# Recognition of LeuO by an antibody Fv

The target is the HTH-type transcriptional regulator LeuO from Pseudomonadota.

Target sequence (residues cited without a prefix): MKSLQTLDLNLLKAFSVLMDERNVSKAAERLAITQPAMSGVLTRLRDSFDDPLFVQVQRGVVPTNQALELAPQVKKC

Starting Fv (heavy chain H: and light chain L:, each numbered sequentially): VH: QITLKESGPTLVKPTQTLTLTCTVSGFSVSSRGVHWIRQPPGKALEWLGVILSKDSKFYNAAFMSRLTITKDNSKNQVVLTMNNMDPVDTATYYCARDKKGHRGFDYWGQGTLVTVSS VL: DIQMTQSPSSLSASVGDRVTITCKASQDIVYRLAWYQQKPGKAPKLLIYDASKRATGVPDRFSGSGYGTDFTFTISSLQPEDIATYFCQQYYAITQTFGQGTKLEIK

Structure prediction before any mutation:
Amino acid sequence: MKSLQTLDLNLLKAFSVLMDERNVSKAAERLAITQPAMSGVLTRLRDSFDDPLFVQVQRGVVPTNQALELAPQVKKC
Amino acid sequence: QITLKESGPTLVKPTQTLTLTCTVSGFSVSSRGVHWIRQPPGKALEWLGVILSKDSKFYNAAFMSRLTITKDNSKNQVVLTMNNMDPVDTATYYCARDKKGHRGFDYWGQGTLVTVSS
Amino acid sequence: DIQMTQSPSSLSASVGDRVTITCKASQDIVYRLAWYQQKPGKAPKLLIYDASKRATGVPDRFSGSGYGTDFTFTISSLQPEDIATYFCQQYYAITQTFGQGTKLEIK
């Protein structure tokens, strides 16, 4: 388990954009990165929190319980 | 040493409810997700669902109406409940640990064959 | 659901041969793909994850490559203990799906 204080600010920004967009393609567009790069960011987030955080469904992504718990804390940063 | 072991009945009659228990050792079900997968004889593996470390649950839509996955952190167990069993549900049932970073399944139980017949 | 189509369904090769198995996804899964080995009567064993990374303890002769929809699994020099069925699996979507398997035999 990692604290928010030790996490890369770029990862926290990507997390917030994913919470807003609920869609990897749209999040990548908003962050001005490619989808492969966005997948790499998700991998680093998943490693940091040991949780999928967002899971791909038919249209977009659904946050896990841990992502929902983290969202207000990330906003304070 | 990380292990997972499936336990429960090996013979079930049509319409009955199947309950299988996955008992894990070497890691906590509160720290890693556990999946259920089955393999009908001679067929491909079918993913049934997952319960994640923080209790998020996701099910394969094909089974969603009759499938429940729960866990007991104090016993380090994950339980599969599947209602209204049918002979087509005959399969080897596995539990498996979610690999760190959600990258497939790094440890599997040995599996248990469940036969559904009259 | 994302369909995974494996080729070939069975394969016979000699010790020392290079063996190649392919897996095609029905939609873009980036690199979110694993390869497993399953010996008769046993559970699958993870060999490759994220298309190209070897799991801990997996010999160097096993490798994987690919991105998007087309993926390849290779055994560089077949050994007698490699007799097994091999499966691909995608984990891009929450509903995970598997290839139908490739049964590998030694001539």

All structures and outcomes here are computed rather than measured, with each replacement judged by how a prediction model rates the interface.

## L:A93M

In CDR-L3, L:A93 only grazes the target's Q56. Methionine here is predicted to be helpful, and the candidate becomes the reference, the design on which further replacements are made and judged. L:M93 lies against Q56, V57 and Q58, probably covering surface that alanine is too short to reach.

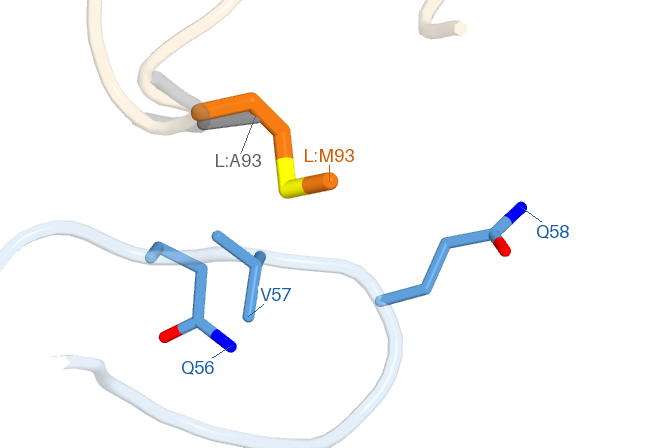
L:A93M beside Q56, V57 and Q58, with the old side chain gray, the new one orange and target residues blue. Only one of the repeated predictions is pictured each time, with dashes for its possible hydrogen bonds; a bond that most other predictions lack is treated as absent in the text.

## H:D55T

H:D55 in CDR-H2 makes marginal contact with N65. With threonine, the candidate ranks far worse and is dropped. The model cannot place it reliably, so contacts offer no explanation, although losing the charge or adding a β-branch may disturb the loop.

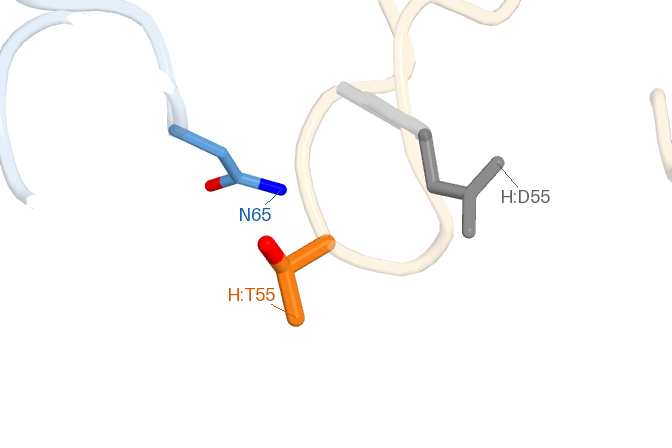
H:D55T near N65, overlaid on the reference pose.

## H:D55E

The same aspartate beside N65 now becomes glutamate. This replacement is predicted to be harmless but brings no gain, and the reference stands. H:E55 touches N65 just as lightly, suggesting that the carboxylate matters more than its exact reach.

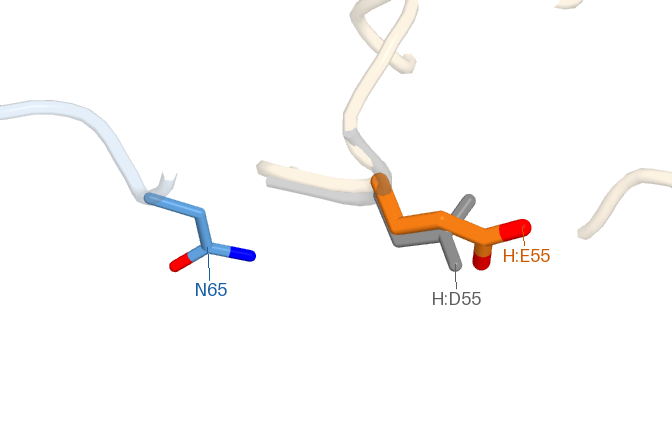
H:D55E beside N65.

## L:I94T

L:I94 in CDR-L3 rests on V55 and shares a backbone hydrogen bond with Q56. The threonine candidate is less likely to bind, by the model, and is set aside. It keeps that bond and adds another to the Q56 backbone, but loses the V55 packing. Nonpolar contact with this strand appears to outweigh an extra polar one.

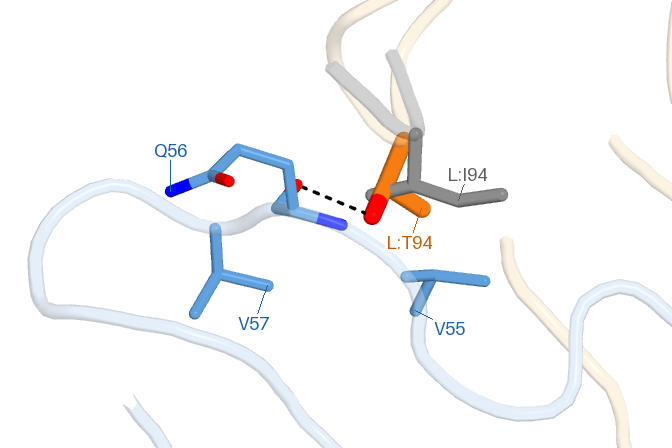
L:I94T with V55, Q56 and V57.

## H:L52V and H:F58Y

Within CDR-H2, H:L52 lies against P52 and T64, and H:F58 against V55. Replacing them with valine and tyrosine is predicted to destabilize the complex severely, and neither is kept. The pose shifts: H:Y58 hydrogen-bonds to D51 and takes over P52 and T64, while H:V52 merely brushes D50 and D51. H:K54 and H:S56 lose their hold on the helix at N65 and Q66. That loss may explain the result, but neither replacement can be blamed alone.

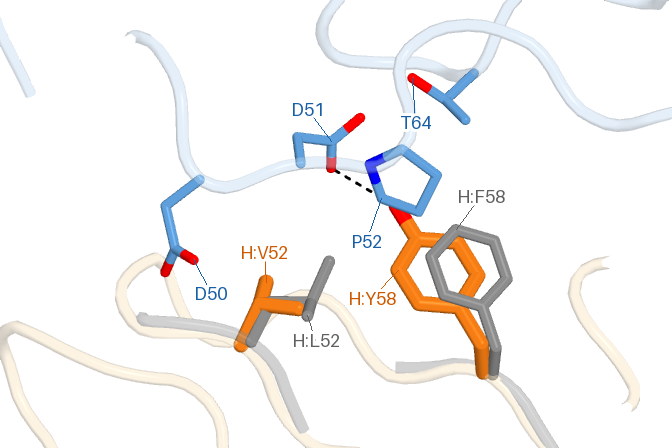
H:L52V and H:F58Y with D50, D51, P52 and T64, the reference overlaid on the candidate's pose.

## H:G101D and L:M93N

H:G101 in CDR-H3 skims R46, D47 and D50, while L:M93 covers Q56 through Q58. Aspartate and asparagine at these positions are together predicted to be very damaging, so the reference is unchanged. No dependable pose emerges. Repulsion from the target's aspartates and loss of methionine packing are both plausible, but cannot be separated.

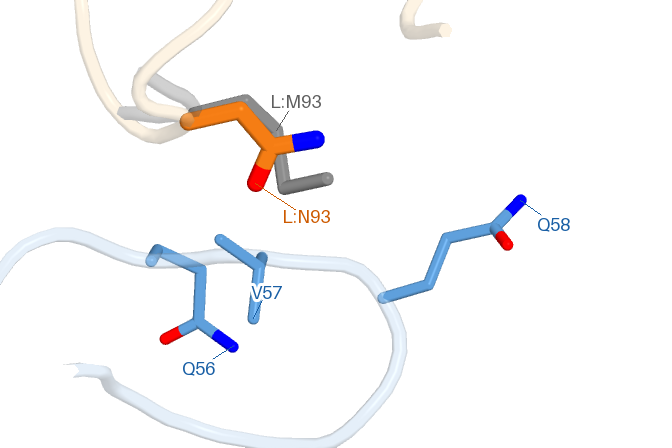
L:M93N with Q56, V57 and Q58, overlaid on the reference pose.

## H:K100R

In the reference, H:K100 of CDR-H3 leans on D50. Arginine is predicted to stabilize the complex and is carried forward. H:R100 packs against both D47 and D50, forms salt bridges with them and hydrogen-bonds to the D47 backbone. Its broad guanidinium group probably spans this acidic patch better than lysine's single amine.

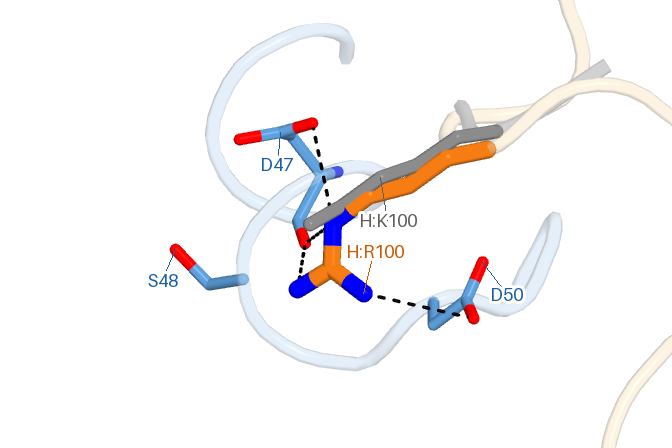
H:K100R with D47, S48 and D50.

## H:H102P

H:H102, also in CDR-H3, sits against P52. Proline ranks worse, and histidine stays. H:P102 contacts R46 instead, and although L:Y31 and L:R32 gain contacts around S39 and T43, H:R32 and H:R100 no longer pack against D50. Proline's constrained backbone may reshape the loop at the expense of the acidic patch.

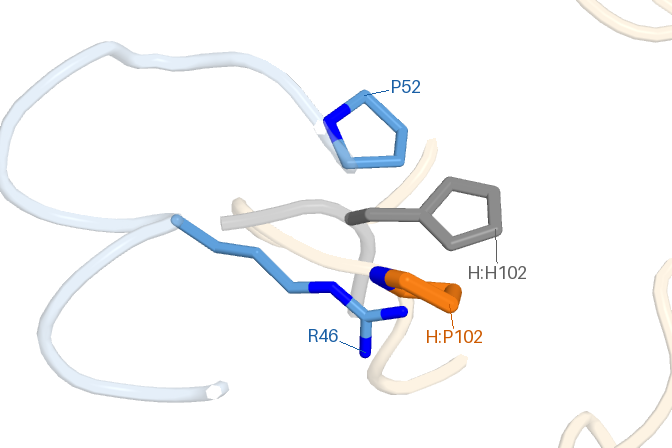
H:H102P with R46 and P52.

## H:D55G

Glycine removes the side chain of H:D55, on the fringe of N65. The replacement is predicted to be harmful and is not retained. The faint N65 contact persists, so direct contacts do not explain the decline. Because glutamate is tolerated while threonine and glycine are not, negative charge may support this loop indirectly.

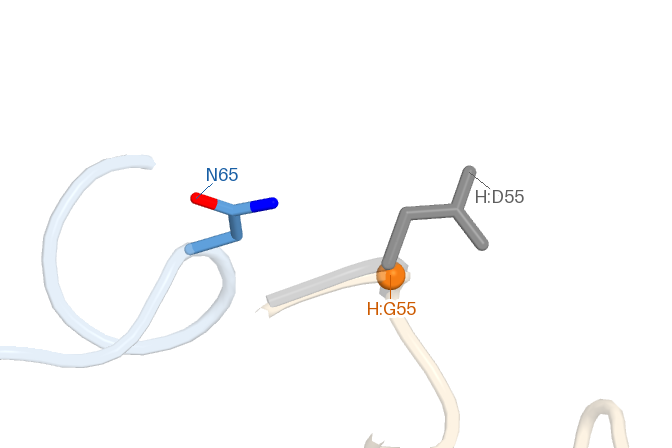
H:D55G beside N65.

## H:H102I

Isoleucine replaces the H:H102 ring that rests on P52. By the model, this candidate is much less likely to bind, and it is discarded. H:I102 still meets P52, but H:R32 loses its packing and salt bridge with D50, and H:L52 leaves T64. Histidine's flat, polar ring may position its neighbors in a way that neither isoleucine nor proline can.

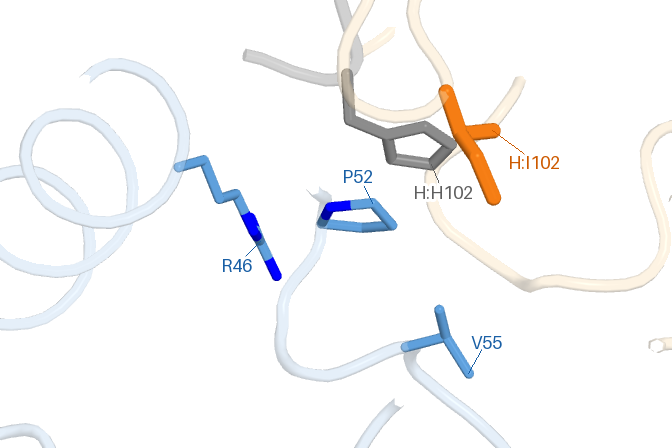
H:H102I with R46, P52 and V55.

## H:H102I and L:V30Q

The same replacement opposite P52 is paired with glutamine at L:V30, a CDR-L1 residue just within reach of S39. The pair ranks far worse than the reference and is dropped. L:Q30 hydrogen-bonds to S39, but the same D50 and T64 contacts disappear. The added bond evidently cannot offset the isoleucine; its own value remains untested.

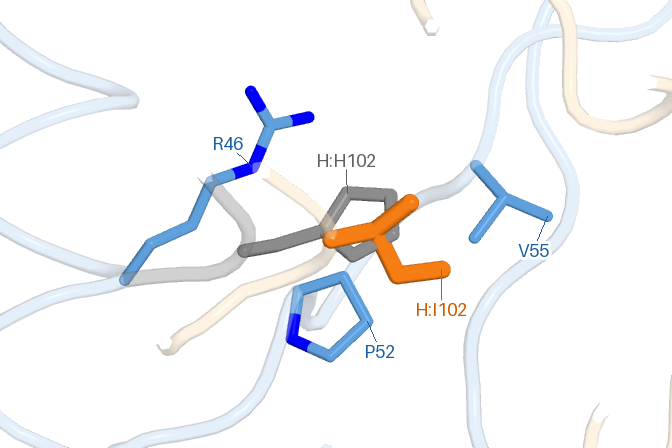
H:H102I in the paired candidate, with R46, P52 and V55.

## H:G101E

H:G101, lying lightly against R46, D47 and D50, becomes glutamate. This is predicted to be highly damaging, and glycine remains. H:E101 presses against R46 and D47, bringing its negative charge close to that of D47. L:M93 picks up contact with Q58, but H:R100 loses its bond to the D47 backbone, H:R32 its D50 packing and H:L52 its T64 contact. Repulsion and crowding probably both contribute, which would also fit the earlier candidate containing H:G101D.

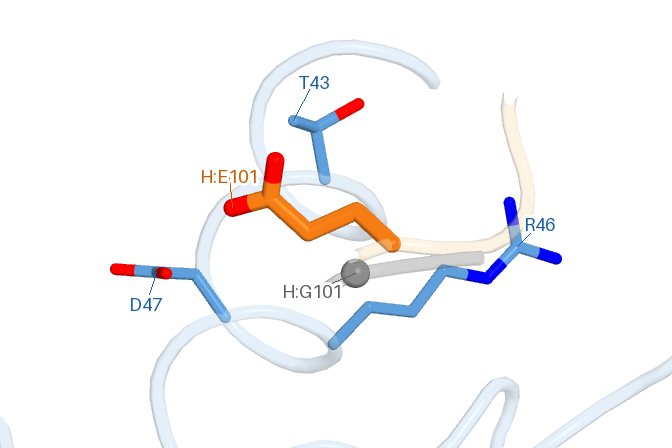
H:G101E with T43, R46 and D47.

## H:S56G and L:I94F

H:S56 in CDR-H2 hydrogen-bonds to the N65 backbone, and L:I94 holds V55 and Q56. With glycine and phenylalanine in their places, the candidate is far less likely to bind, by the model, and is set aside. Its pose is uncertain. The missing hydroxyl, a ring too bulky for the space by V55, or both could be responsible.

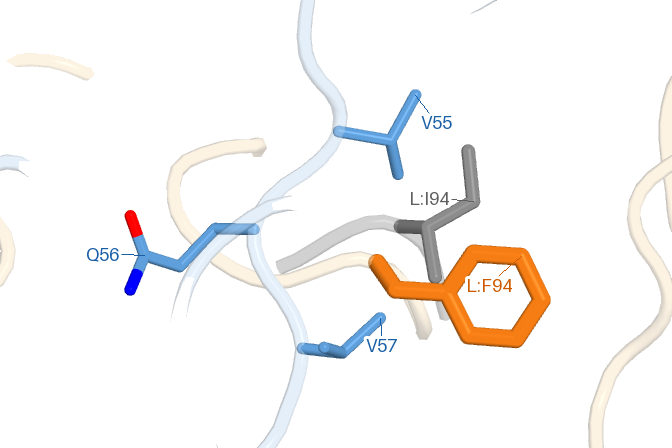
L:I94F with V55, Q56 and V57.

## H:R32K and H:L52Y

H:R32 in CDR-H1 packs and forms a salt bridge with D50, while H:L52 contacts P52 and T64. Lysine and tyrosine here are jointly predicted to be advantageous, giving a new reference. H:K32 preserves the D50 interactions, and H:Y52 keeps P52 but not T64. Nearby, H:K54 gains packing against N65 and E69 and a salt bridge to E69. Better seating of CDR-H2 on that helix may explain the gain, though neither replacement earns separate credit.

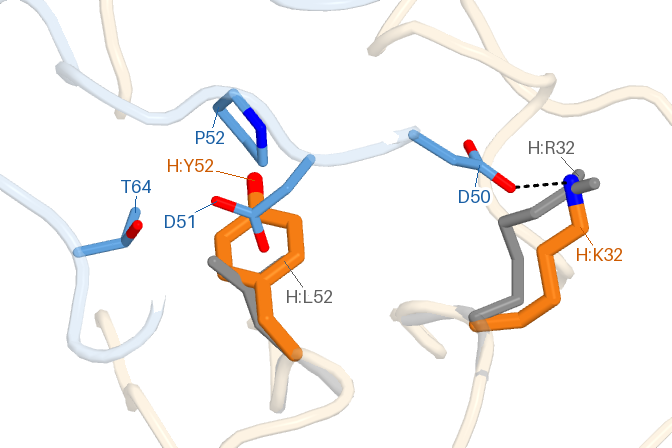
H:R32K and H:L52Y with D50, D51, P52 and T64.

## L:Y31D

L:Y31 in CDR-L1 rests on S39 and hydrogen-bonds to its backbone and to T43. Aspartate is predicted to be tolerated without benefit, so tyrosine stays. L:D31 scarcely reaches S39, while L:R32 gains a hydrogen bond to that serine. This edge of the interface seems able to trade one polar contact for another.

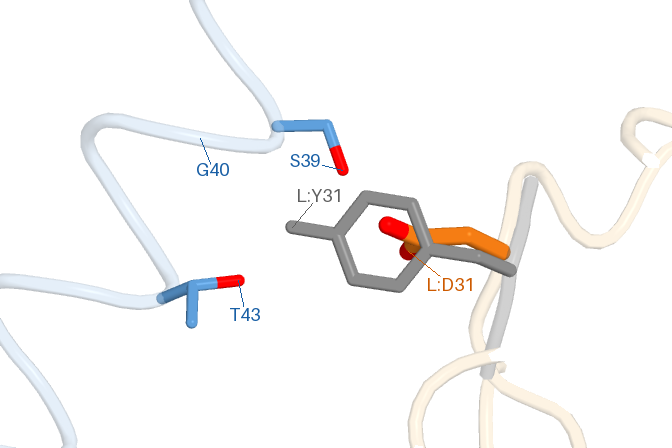
L:Y31D with S39, G40 and T43.

## H:K54R

H:K54 in CDR-H2 lies along N65, Q66 and E69, with a backbone hydrogen bond to N65 and a salt bridge to E69. Arginine ranks about the same and is not adopted. It retains both polar interactions and the Q66 packing, suggesting that either positive side chain serves.

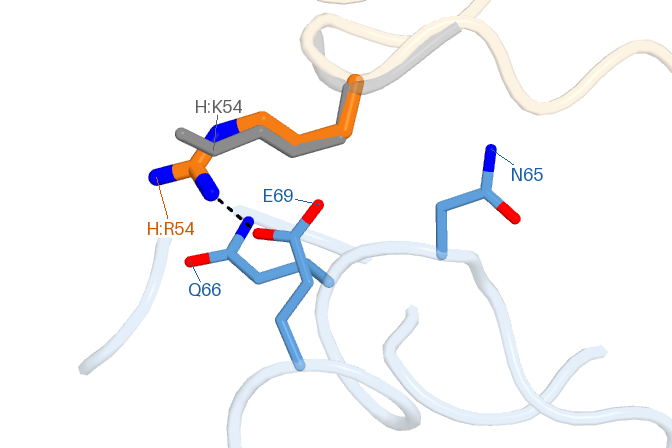
H:K54R with N65, Q66 and E69.

## L:R32N

L:R32 in CDR-L1 hydrogen-bonds to T43 and the S39 backbone, but sits near the similarly charged R46. Asparagine is predicted to be neutral, leaving the reference in place. L:N32 makes no lasting contact with the target, so relief from repulsion may balance the lost bonds.

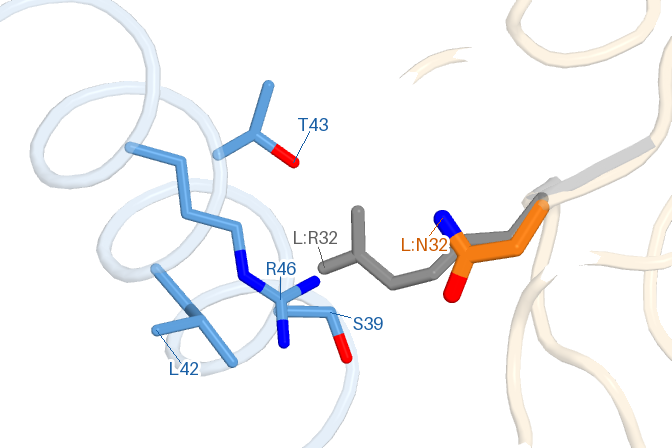
L:R32N with S39, L42, T43 and R46.

## The resulting design and the target's preferences

The best design carries L:A93M, H:K100R, H:R32K and H:L52Y. It ranks far better than the starting Fv, and its interface is predicted with confidence.

Final sequence: VH: QITLKESGPTLVKPTQTLTLTCTVSGFSVSSKGVHWIRQPPGKALEWLGVIYSKDSKFYNAAFMSRLTITKDNSKNQVVLTMNNMDPVDTATYYCARDKRGHRGFDYWGQGTLVTVSS VL: DIQMTQSPSSLSASVGDRVTITCKASQDIVYRLAWYQQKPGKAPKLLIYDASKRATGVPDRFSGSGYGTDFTFTISSLQPEDIATYFCQQYYMITQTFGQGTKLEIK

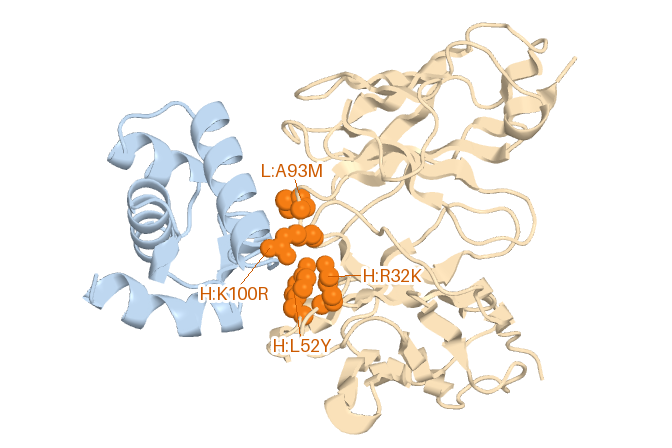
The final complex, with the target pale blue, the binder pale orange and side chains that differ from the start as orange spheres.

The predictions favor positive charge around the target's D47 and D50, supplied by H:K32, H:R103 and an arginine at H:100. Within that CDR-H3 loop, they favor glycine over an acidic residue at H:101, and histidine over proline or isoleucine at H:102.

From P52 to V57, they favor nonpolar and aromatic packing: H:Y52 on P52 (tested only alongside H:K32), H:F58 and L:I94 on V55, and a long methionine at L:93 joining L:Y92 at Q56. The helix bearing N65 and E69 is best met, in the model, by lysine or arginine at H:54, an acidic residue at H:55 and a preserved hydrogen bond from H:S56.

L:31 and L:32 appear more forgiving. Elsewhere, the predictions argue against trading V55 packing for a hydrogen bond, crowding the acidic patch with negative charge, or pulling CDR-H2 away from its helix.